Engineer: The binder covers a mostly helical surface, with adjoining loops, on the bacterial transposon-encoded protein TnpW.

The target sequence is: MHEEKVTLKLDRYECGIIFHSLKDKRNQLLETNQDTELVEDVLMKVIEGMEQLPEKERKGRWHREER

The starting antibody Fv is: VH: EVQLVESGGGLVQPGGSLRLSCAASGFTFSYSAMNWVRQAPGKGLEWVGEIRKRSSTYTTHYAESVKGRFTISRDDSKNSLYLQMNSLKTEDTAVYYCARGRKFNGRTAGGQGGGPPWGQGTTVTVSS VL: DIVMTQTPLSLSVTPGQPASISCKSSQSLKPRIGFIFLNWVLQKPGQSPQRLIYEVSNRDSGVPDRFSGSGSGTDFTLKISRVEAEDVGVYYCMQANKGSTFGQGTKLEIK

In silico complex, binder last:
Amino acid sequence: MHEEKVTLKLDRYECGIIFHSLKDKRNQLLETNQDTELVEDVLMKVIEGMEQLPEKERKGRWHREER
Amino acid sequence: EVQLVESGGGLVQPGGSLRLSCAASGFTFSYSAMNWVRQAPGKGLEWVGEIRKRSSTYTTHYAESVKGRFTISRDDSKNSLYLQMNSLKTEDTAVYYCARGRKFNGRTAGGQGGGPPWGQGTTVTVSS
Amino acid sequence: DIVMTQTPLSLSVTPGQPASISCKSSQSLKPRIGFIFLNWVLQKPGQSPQRLIYEVSNRDSGVPDRFSGSGSGTDFTLKISRVEAEDVGVYYCMQANKGSTFGQGTKLEIK
């Protein structure tokens, strides 16, 4: 049995927004002693995707255009 | 309120097979990743493997020591986790625990201190 | 593939005195993005393991504040500011950043 899935194409900036939003939500759940497993599962997917990108600490060289 | 009960342990000869079960209650099993961890007599804890939830396509991951010999499965309709152990070796002798939670991190529903719940263990002895 | 090495493997402590357990990983646990999934687990005599500390330094609910975790990179420490009789058992560090691996365990005893 499989769930329906979607595929998203996201750049570094968009992934960063998602990462920090989920991290904030996870912190809220931790502070209120609530279950974090579902949020952590999605967060780990985002992290795994971001690990496929080149390291961020390049010089002030070409970035993808900002939009 | 959260309970994990392992069963199926026993005595088996090297080269044999055994299937362990873990019955879960007190939480929504289908939303949780599950783990097997073992502890040889007088030794420390050793992670055996994990199985993720249905929305993660039941992806499994195993310790190198058991790859190719052990298979983790689950039946969400029965709130049950399984460990199929084949080609057993004497070094597989241990108490086997099931535990809730992806990679033992974060908070899990129904945990008393917020940490992942563990079962009480079932003993597997591999001996000639 | 990440080996977790604990020192000492055995610790005998007078009640009320501090205790410290070191855990070293064979590879840095600091990811480029994400979390350091370094946990401390206690197995009291005759009981199932229970987590004390997650993500290096966060105590689980109900864990006394005399327990604290710290560290980064490859070096991590669990400290007990004042050991009590109920603290006896075997303490494990474990990493979950790449697979999952436990340290060898440190047996804490009261002398």

Analyst: Every structure here, and every gain, loss or tie, is computed rather than measured. H: and L: mark the binder's heavy and light chains, each numbered sequentially; unprefixed residues are the target's.

Engineer: Does H:G106E with H:T108I, in CDR-H3, improve binding?

Analyst: No, a regression is predicted. Neither this design nor the start has a reliable placement on the target, so contacts cannot explain it. The start remains the incumbent.

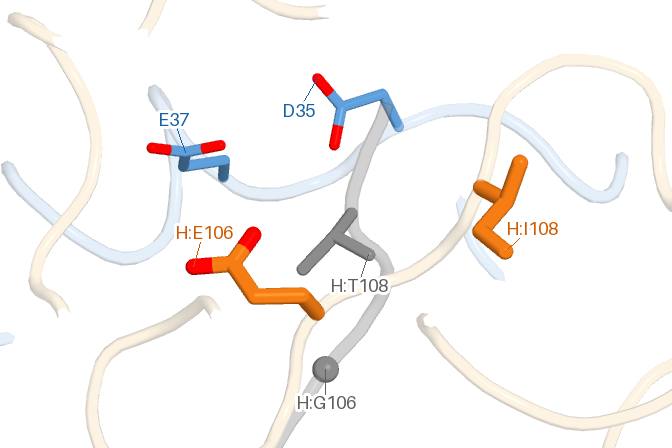
H:G106E and H:T108I near Asp35 and Glu37, with old side chains gray, new ones orange and target residues blue. Only one of the repeated predictions is pictured each time, with dashes for its possible hydrogen bonds; only those that persist from model to model count as bonds in the text.

Engineer: How does H:S55N in CDR-H2, with L:F37W in CDR-L1, rank against the incumbent?

Analyst: About level in the predictions, so the start stays. Both side chains grow, but the binder's position remains uncertain.

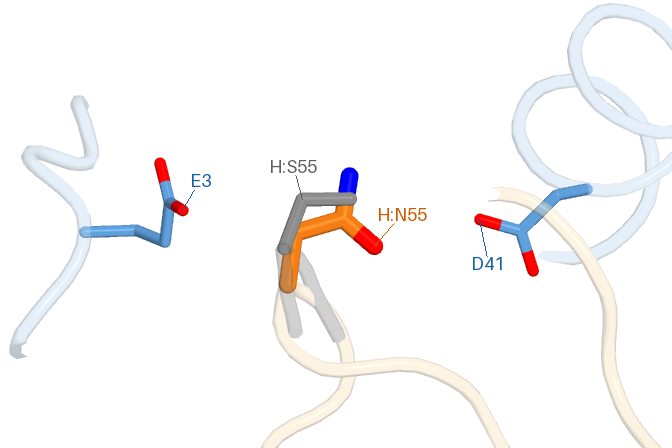
H:S55N beside Glu3 and Asp41.

Engineer: Which binds more tightly, the incumbent or H:R102L with L:E55Y?

Analyst: The incumbent is expected to. The changes remove charges from CDR-H3 and CDR-L2, with no trustworthy contacts to interpret.

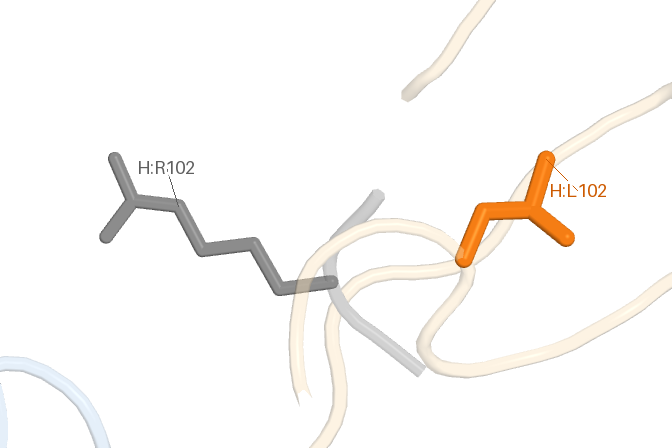
H:R102L, with no target residue near enough to draw.

Engineer: Is H:A109L a downgrade?

Analyst: No, essentially a lateral move as modelled. A larger hydrophobic side chain in CDR-H3 leaves the placement unresolved and is not kept.

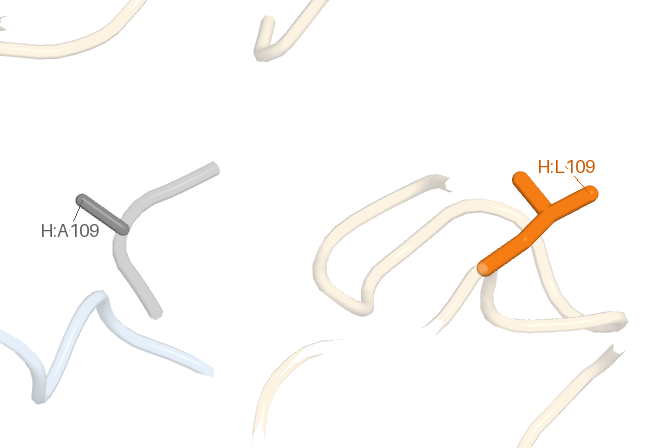
H:A109L, with no target residue within drawing range.

Engineer: Is H:S56F with H:N105A an improvement?

Analyst: Yes, a predicted improvement, and the new incumbent. The binder now has a credible placement. In CDR-H2, H:Phe56 rests against Asp41, Met44 and Lys45, while H:Ala105 in CDR-H3 only grazes Arg26 and Glu40. The ring plausibly covers helix surface that serine cannot, though neither change can be credited separately.

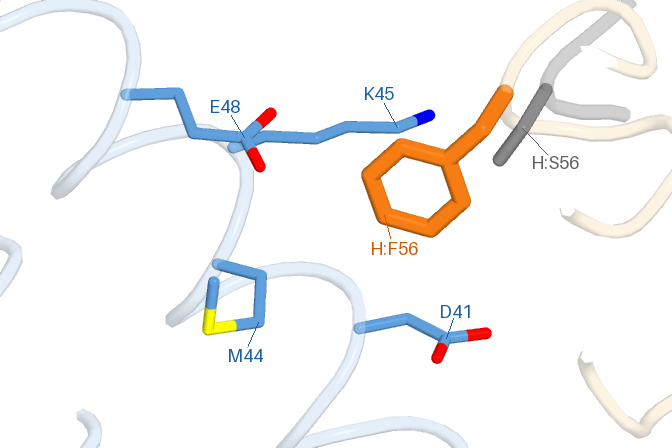
H:S56F among Asp41, Met44, Lys45 and Glu48.

Engineer: Where does H:S32K with L:F35D rank?

Analyst: Below the incumbent in predicted binding, and its placement is uncertain. Beforehand, H:Ser32 in CDR-H1 brushes Glu37, and L:Phe35 in CDR-L1 nestles against Phe19, Lys23, Leu43 and Ile47. Aspartate probably suits that largely hydrophobic patch poorly, although the lysine may contribute.

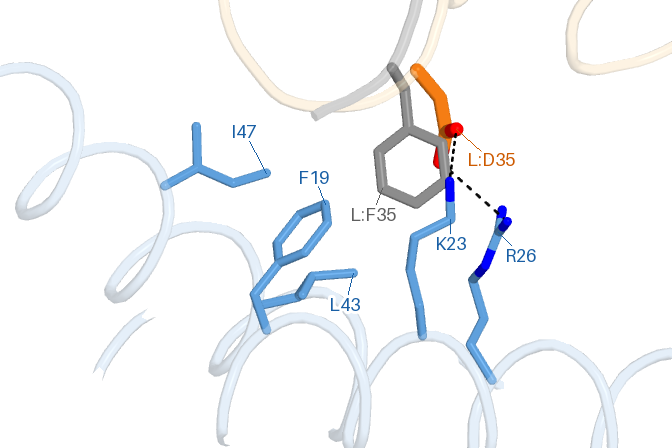
L:F35D with Phe19, Lys23, Arg26, Leu43 and Ile47.

Engineer: Compare L:E55D with the incumbent: which binds more tightly?

Analyst: The incumbent, by a wide computed margin. L:Glu55 forms a salt bridge with Arg26; with aspartate, no dependable arrangement emerges. The charge is unchanged but the side chain is one carbon shorter, suggesting that reach matters.

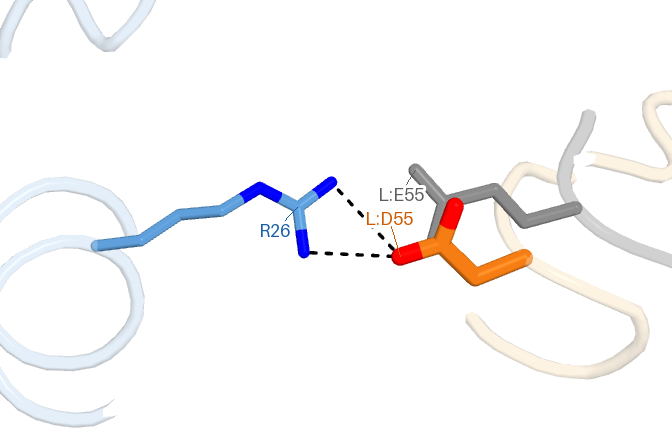
L:E55D beside Arg26.

Engineer: Should H:R54V with L:F35W count as a downgrade?

Analyst: Yes, a large predicted one, with the placement again in doubt. H:Arg54 in CDR-H2 has a salt bridge to Glu3 and a hydrogen bond to the Met1 backbone, which valine's side chain cannot supply. Tryptophan may also crowd the patch that L:Phe35 occupies. Either change could be responsible.

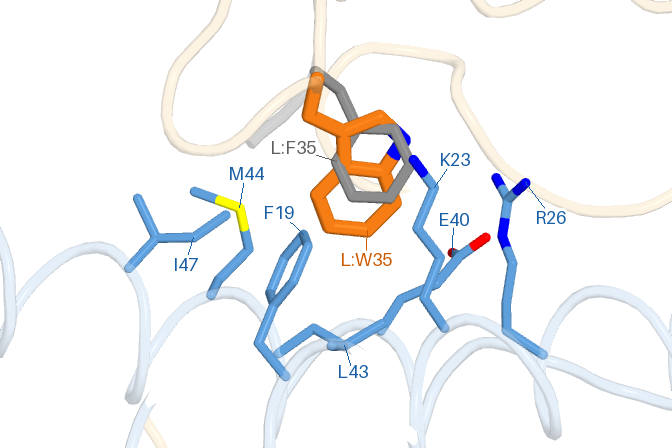
L:F35W amid target residues including Phe19, Lys23, Leu43 and Ile47.

Engineer: Does L:I33M, in CDR-L1, improve binding?

Analyst: Yes, it is predicted to, and this becomes the incumbent. Isoleucine touches Phe19 and Met50; methionine keeps both and adds Ile47, perhaps because its unbranched chain reaches farther. Elsewhere, H:Lys103 meets Met44 and L:Arg32 gains a salt bridge with Glu51.

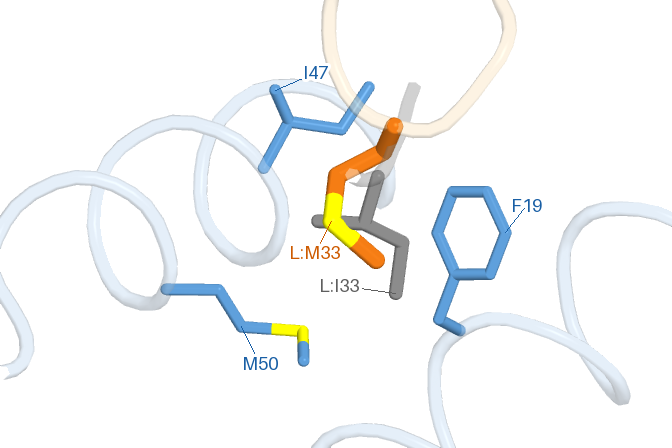
L:I33M with Phe19, Ile47 and Met50.

Engineer: How should H:A105Q with L:M33A be ranked?

Analyst: Below the incumbent, as computed. L:Ala33 retains Phe19 and Ile47 but loses Met50. H:Gln105 merely skims Glu40, where alanine also skims Arg26, and H:Phe56 loses Met44. Reduced hydrophobic contact is a plausible cause, but the changes are not separated.

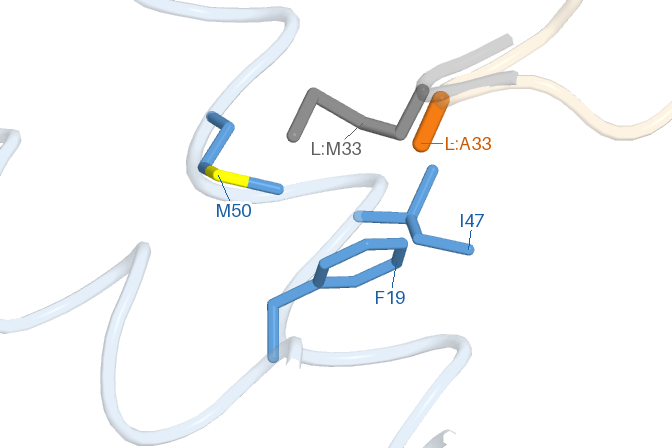
L:M33A facing Phe19, Ile47 and Met50.

Engineer: Which holds the target more tightly, H:F104V or the incumbent?

Analyst: The predictions favor the incumbent. This CDR-H3 phenylalanine spans Arg26, Glu40, Leu43, Met44 and Ile47, whereas valine reaches only Glu40 and Met44. Other contacts shift: H:Arg100 gains a salt bridge with Asp35, while H:Arg102 loses its bridge with Glu37. The site appears to need the ring's breadth.

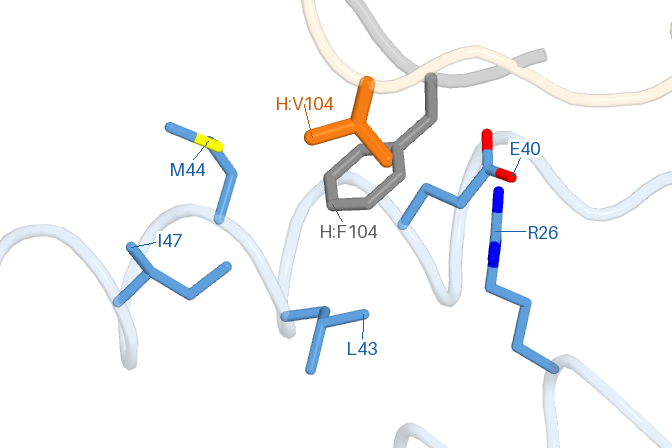
H:F104V with Arg26, Glu40, Leu43, Met44 and Ile47.

Engineer: Is H:S55D with L:E55P a step down?

Analyst: Yes, a modelled downgrade. H:Asp55 replaces serine's backbone hydrogen bond to Lys45 with salt bridges to Lys5 and Lys45. However, L:Pro55 gives up the bridge to Arg26, H:Lys53 loses its bridge to Asp41, and H:Phe56 leaves Met44 and Lys45. Those losses seem to outweigh the new charge pairs.

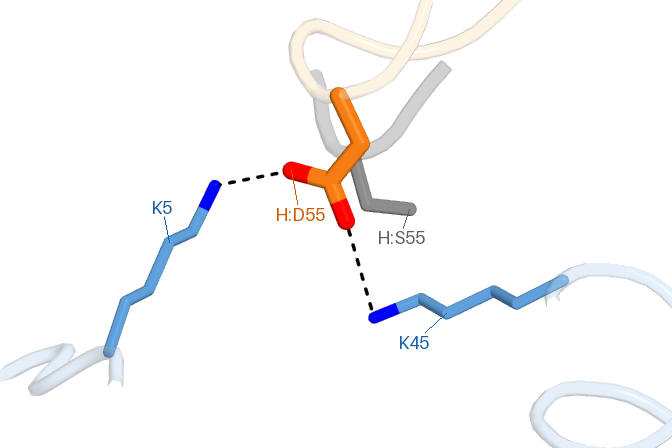
H:S55D near Lys5 and Lys45.

Engineer: Does H:G106N with L:E55D represent an improvement?

Analyst: No, a large predicted regression. The backbone of H:Gly106 hydrogen-bonds to Glu40, whereas asparagine only brushes Asp35, Thr36 and Glu37. Nearby backbone bonds, from H:Arg107 to Thr36 and H:Ala109 to Asp35, disappear, and L:Asp55 has no lasting hold on Arg26. Since L:E55D is already damaging alone, the asparagine's share is unclear.

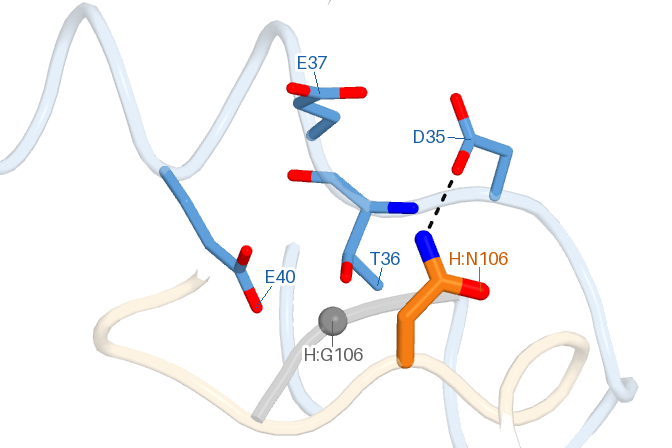
H:G106N with Asp35, Thr36, Glu37 and Glu40.

Engineer: Where does H:A109R with L:R32N stand?

Analyst: Far below the incumbent in the predictions. H:Arg109 keeps alanine's backbone bond to Asp35. In CDR-L1, L:Asn32 forfeits the salt bridge with Glu51, making only glancing contact there and at Ile47, while H:Arg107 slips off Leu30. The missing charge pair may matter, but is not tested alone.

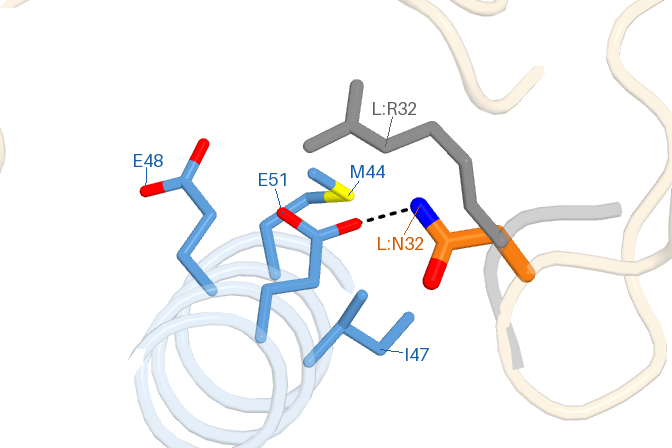
L:R32N near Met44, Ile47, Glu48 and Glu51.

Engineer: Which binds more tightly, the incumbent or H:K53S with H:T57D, both in CDR-H2?

Analyst: The new design is predicted to, and it takes over. H:Ser53 hydrogen-bonds to Asp41 in place of lysine's salt bridge, and H:Asp57 pairs with Lys5, where threonine has no stable partner. The H:Ala105 backbone bonds to Glu40 and L:Arg32 adds a bridge to Glu48, although H:Arg102 loses its bridges to Glu37 and Glu40. A less positive loop may sit better near Lys5, but the credit cannot be divided.

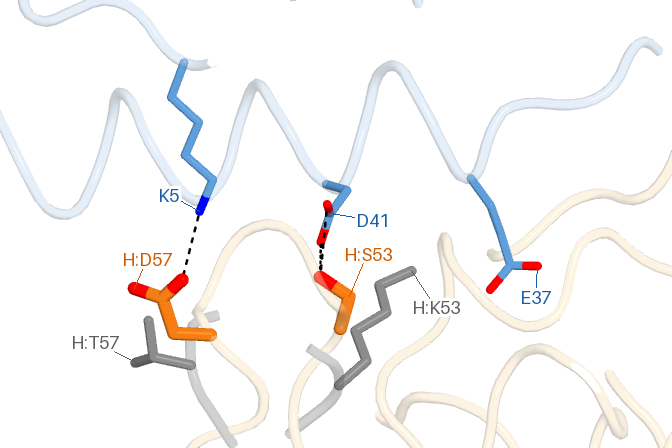
H:K53S and H:T57D with Lys5, Glu37 and Asp41.

Engineer: Which design is best overall?

Analyst: That one, which carries H:K53S, H:S56F, H:T57D, H:N105A and L:I33M. Its predicted binding is far better than the start's, and its interface is modelled with confidence.

Its sequence is: VH: EVQLVESGGGLVQPGGSLRLSCAASGFTFSYSAMNWVRQAPGKGLEWVGEIRSRSFDYTTHYAESVKGRFTISRDDSKNSLYLQMNSLKTEDTAVYYCARGRKFAGRTAGGQGGGPPWGQGTTVTVSS VL: DIVMTQTPLSLSVTPGQPASISCKSSQSLKPRMGFIFLNWVLQKPGQSPQRLIYEVSNRDSGVPDRFSGSGSGTDFTLKISRVEAEDVGVYYCMQANKGSTFGQGTKLEIK

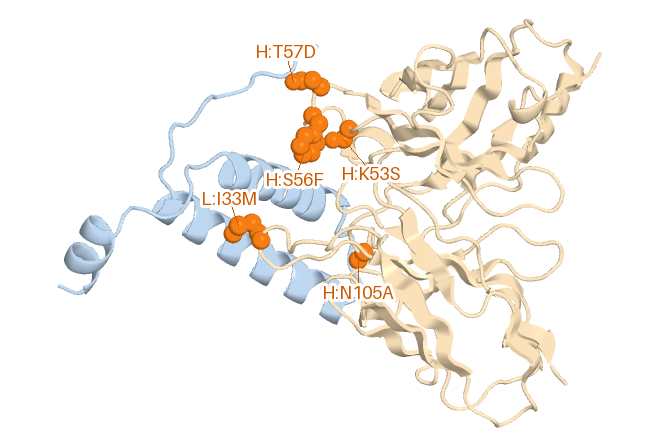
The whole complex, with the target pale blue, the binder pale orange and side chains that differ from the start as orange spheres.

Engineer: What does this target want from a binder?

Analyst: The predictions favor hydrophobic cover over Phe19, Leu43, Met44, Ile47 and Met50, supplied by H:Phe104, L:Met33, L:Phe35 and H:Phe56. Around that patch they favor complementary charges: L:Glu55 for Arg26, L:Arg32 for Glu48 and Glu51, H:Arg54 for Glu3, and H:Asp57 for Lys5. Small residues supply hydrogen bonds, with H:Ser53 meeting Asp41 and the backbones of H:Ala105 and H:Gly106 meeting Glu40, while H:Arg107 holds the loop around Thr36.

The clearest evidence, from single changes, favors L:Met33 over isoleucine and argues against shortening L:Glu55 or shrinking H:Phe104. Paired changes suggest, less firmly, avoiding charge or extra bulk at L:Phe35, a side chain at H:Gly106, and loss of the positive charge at L:Arg32 or H:Arg54.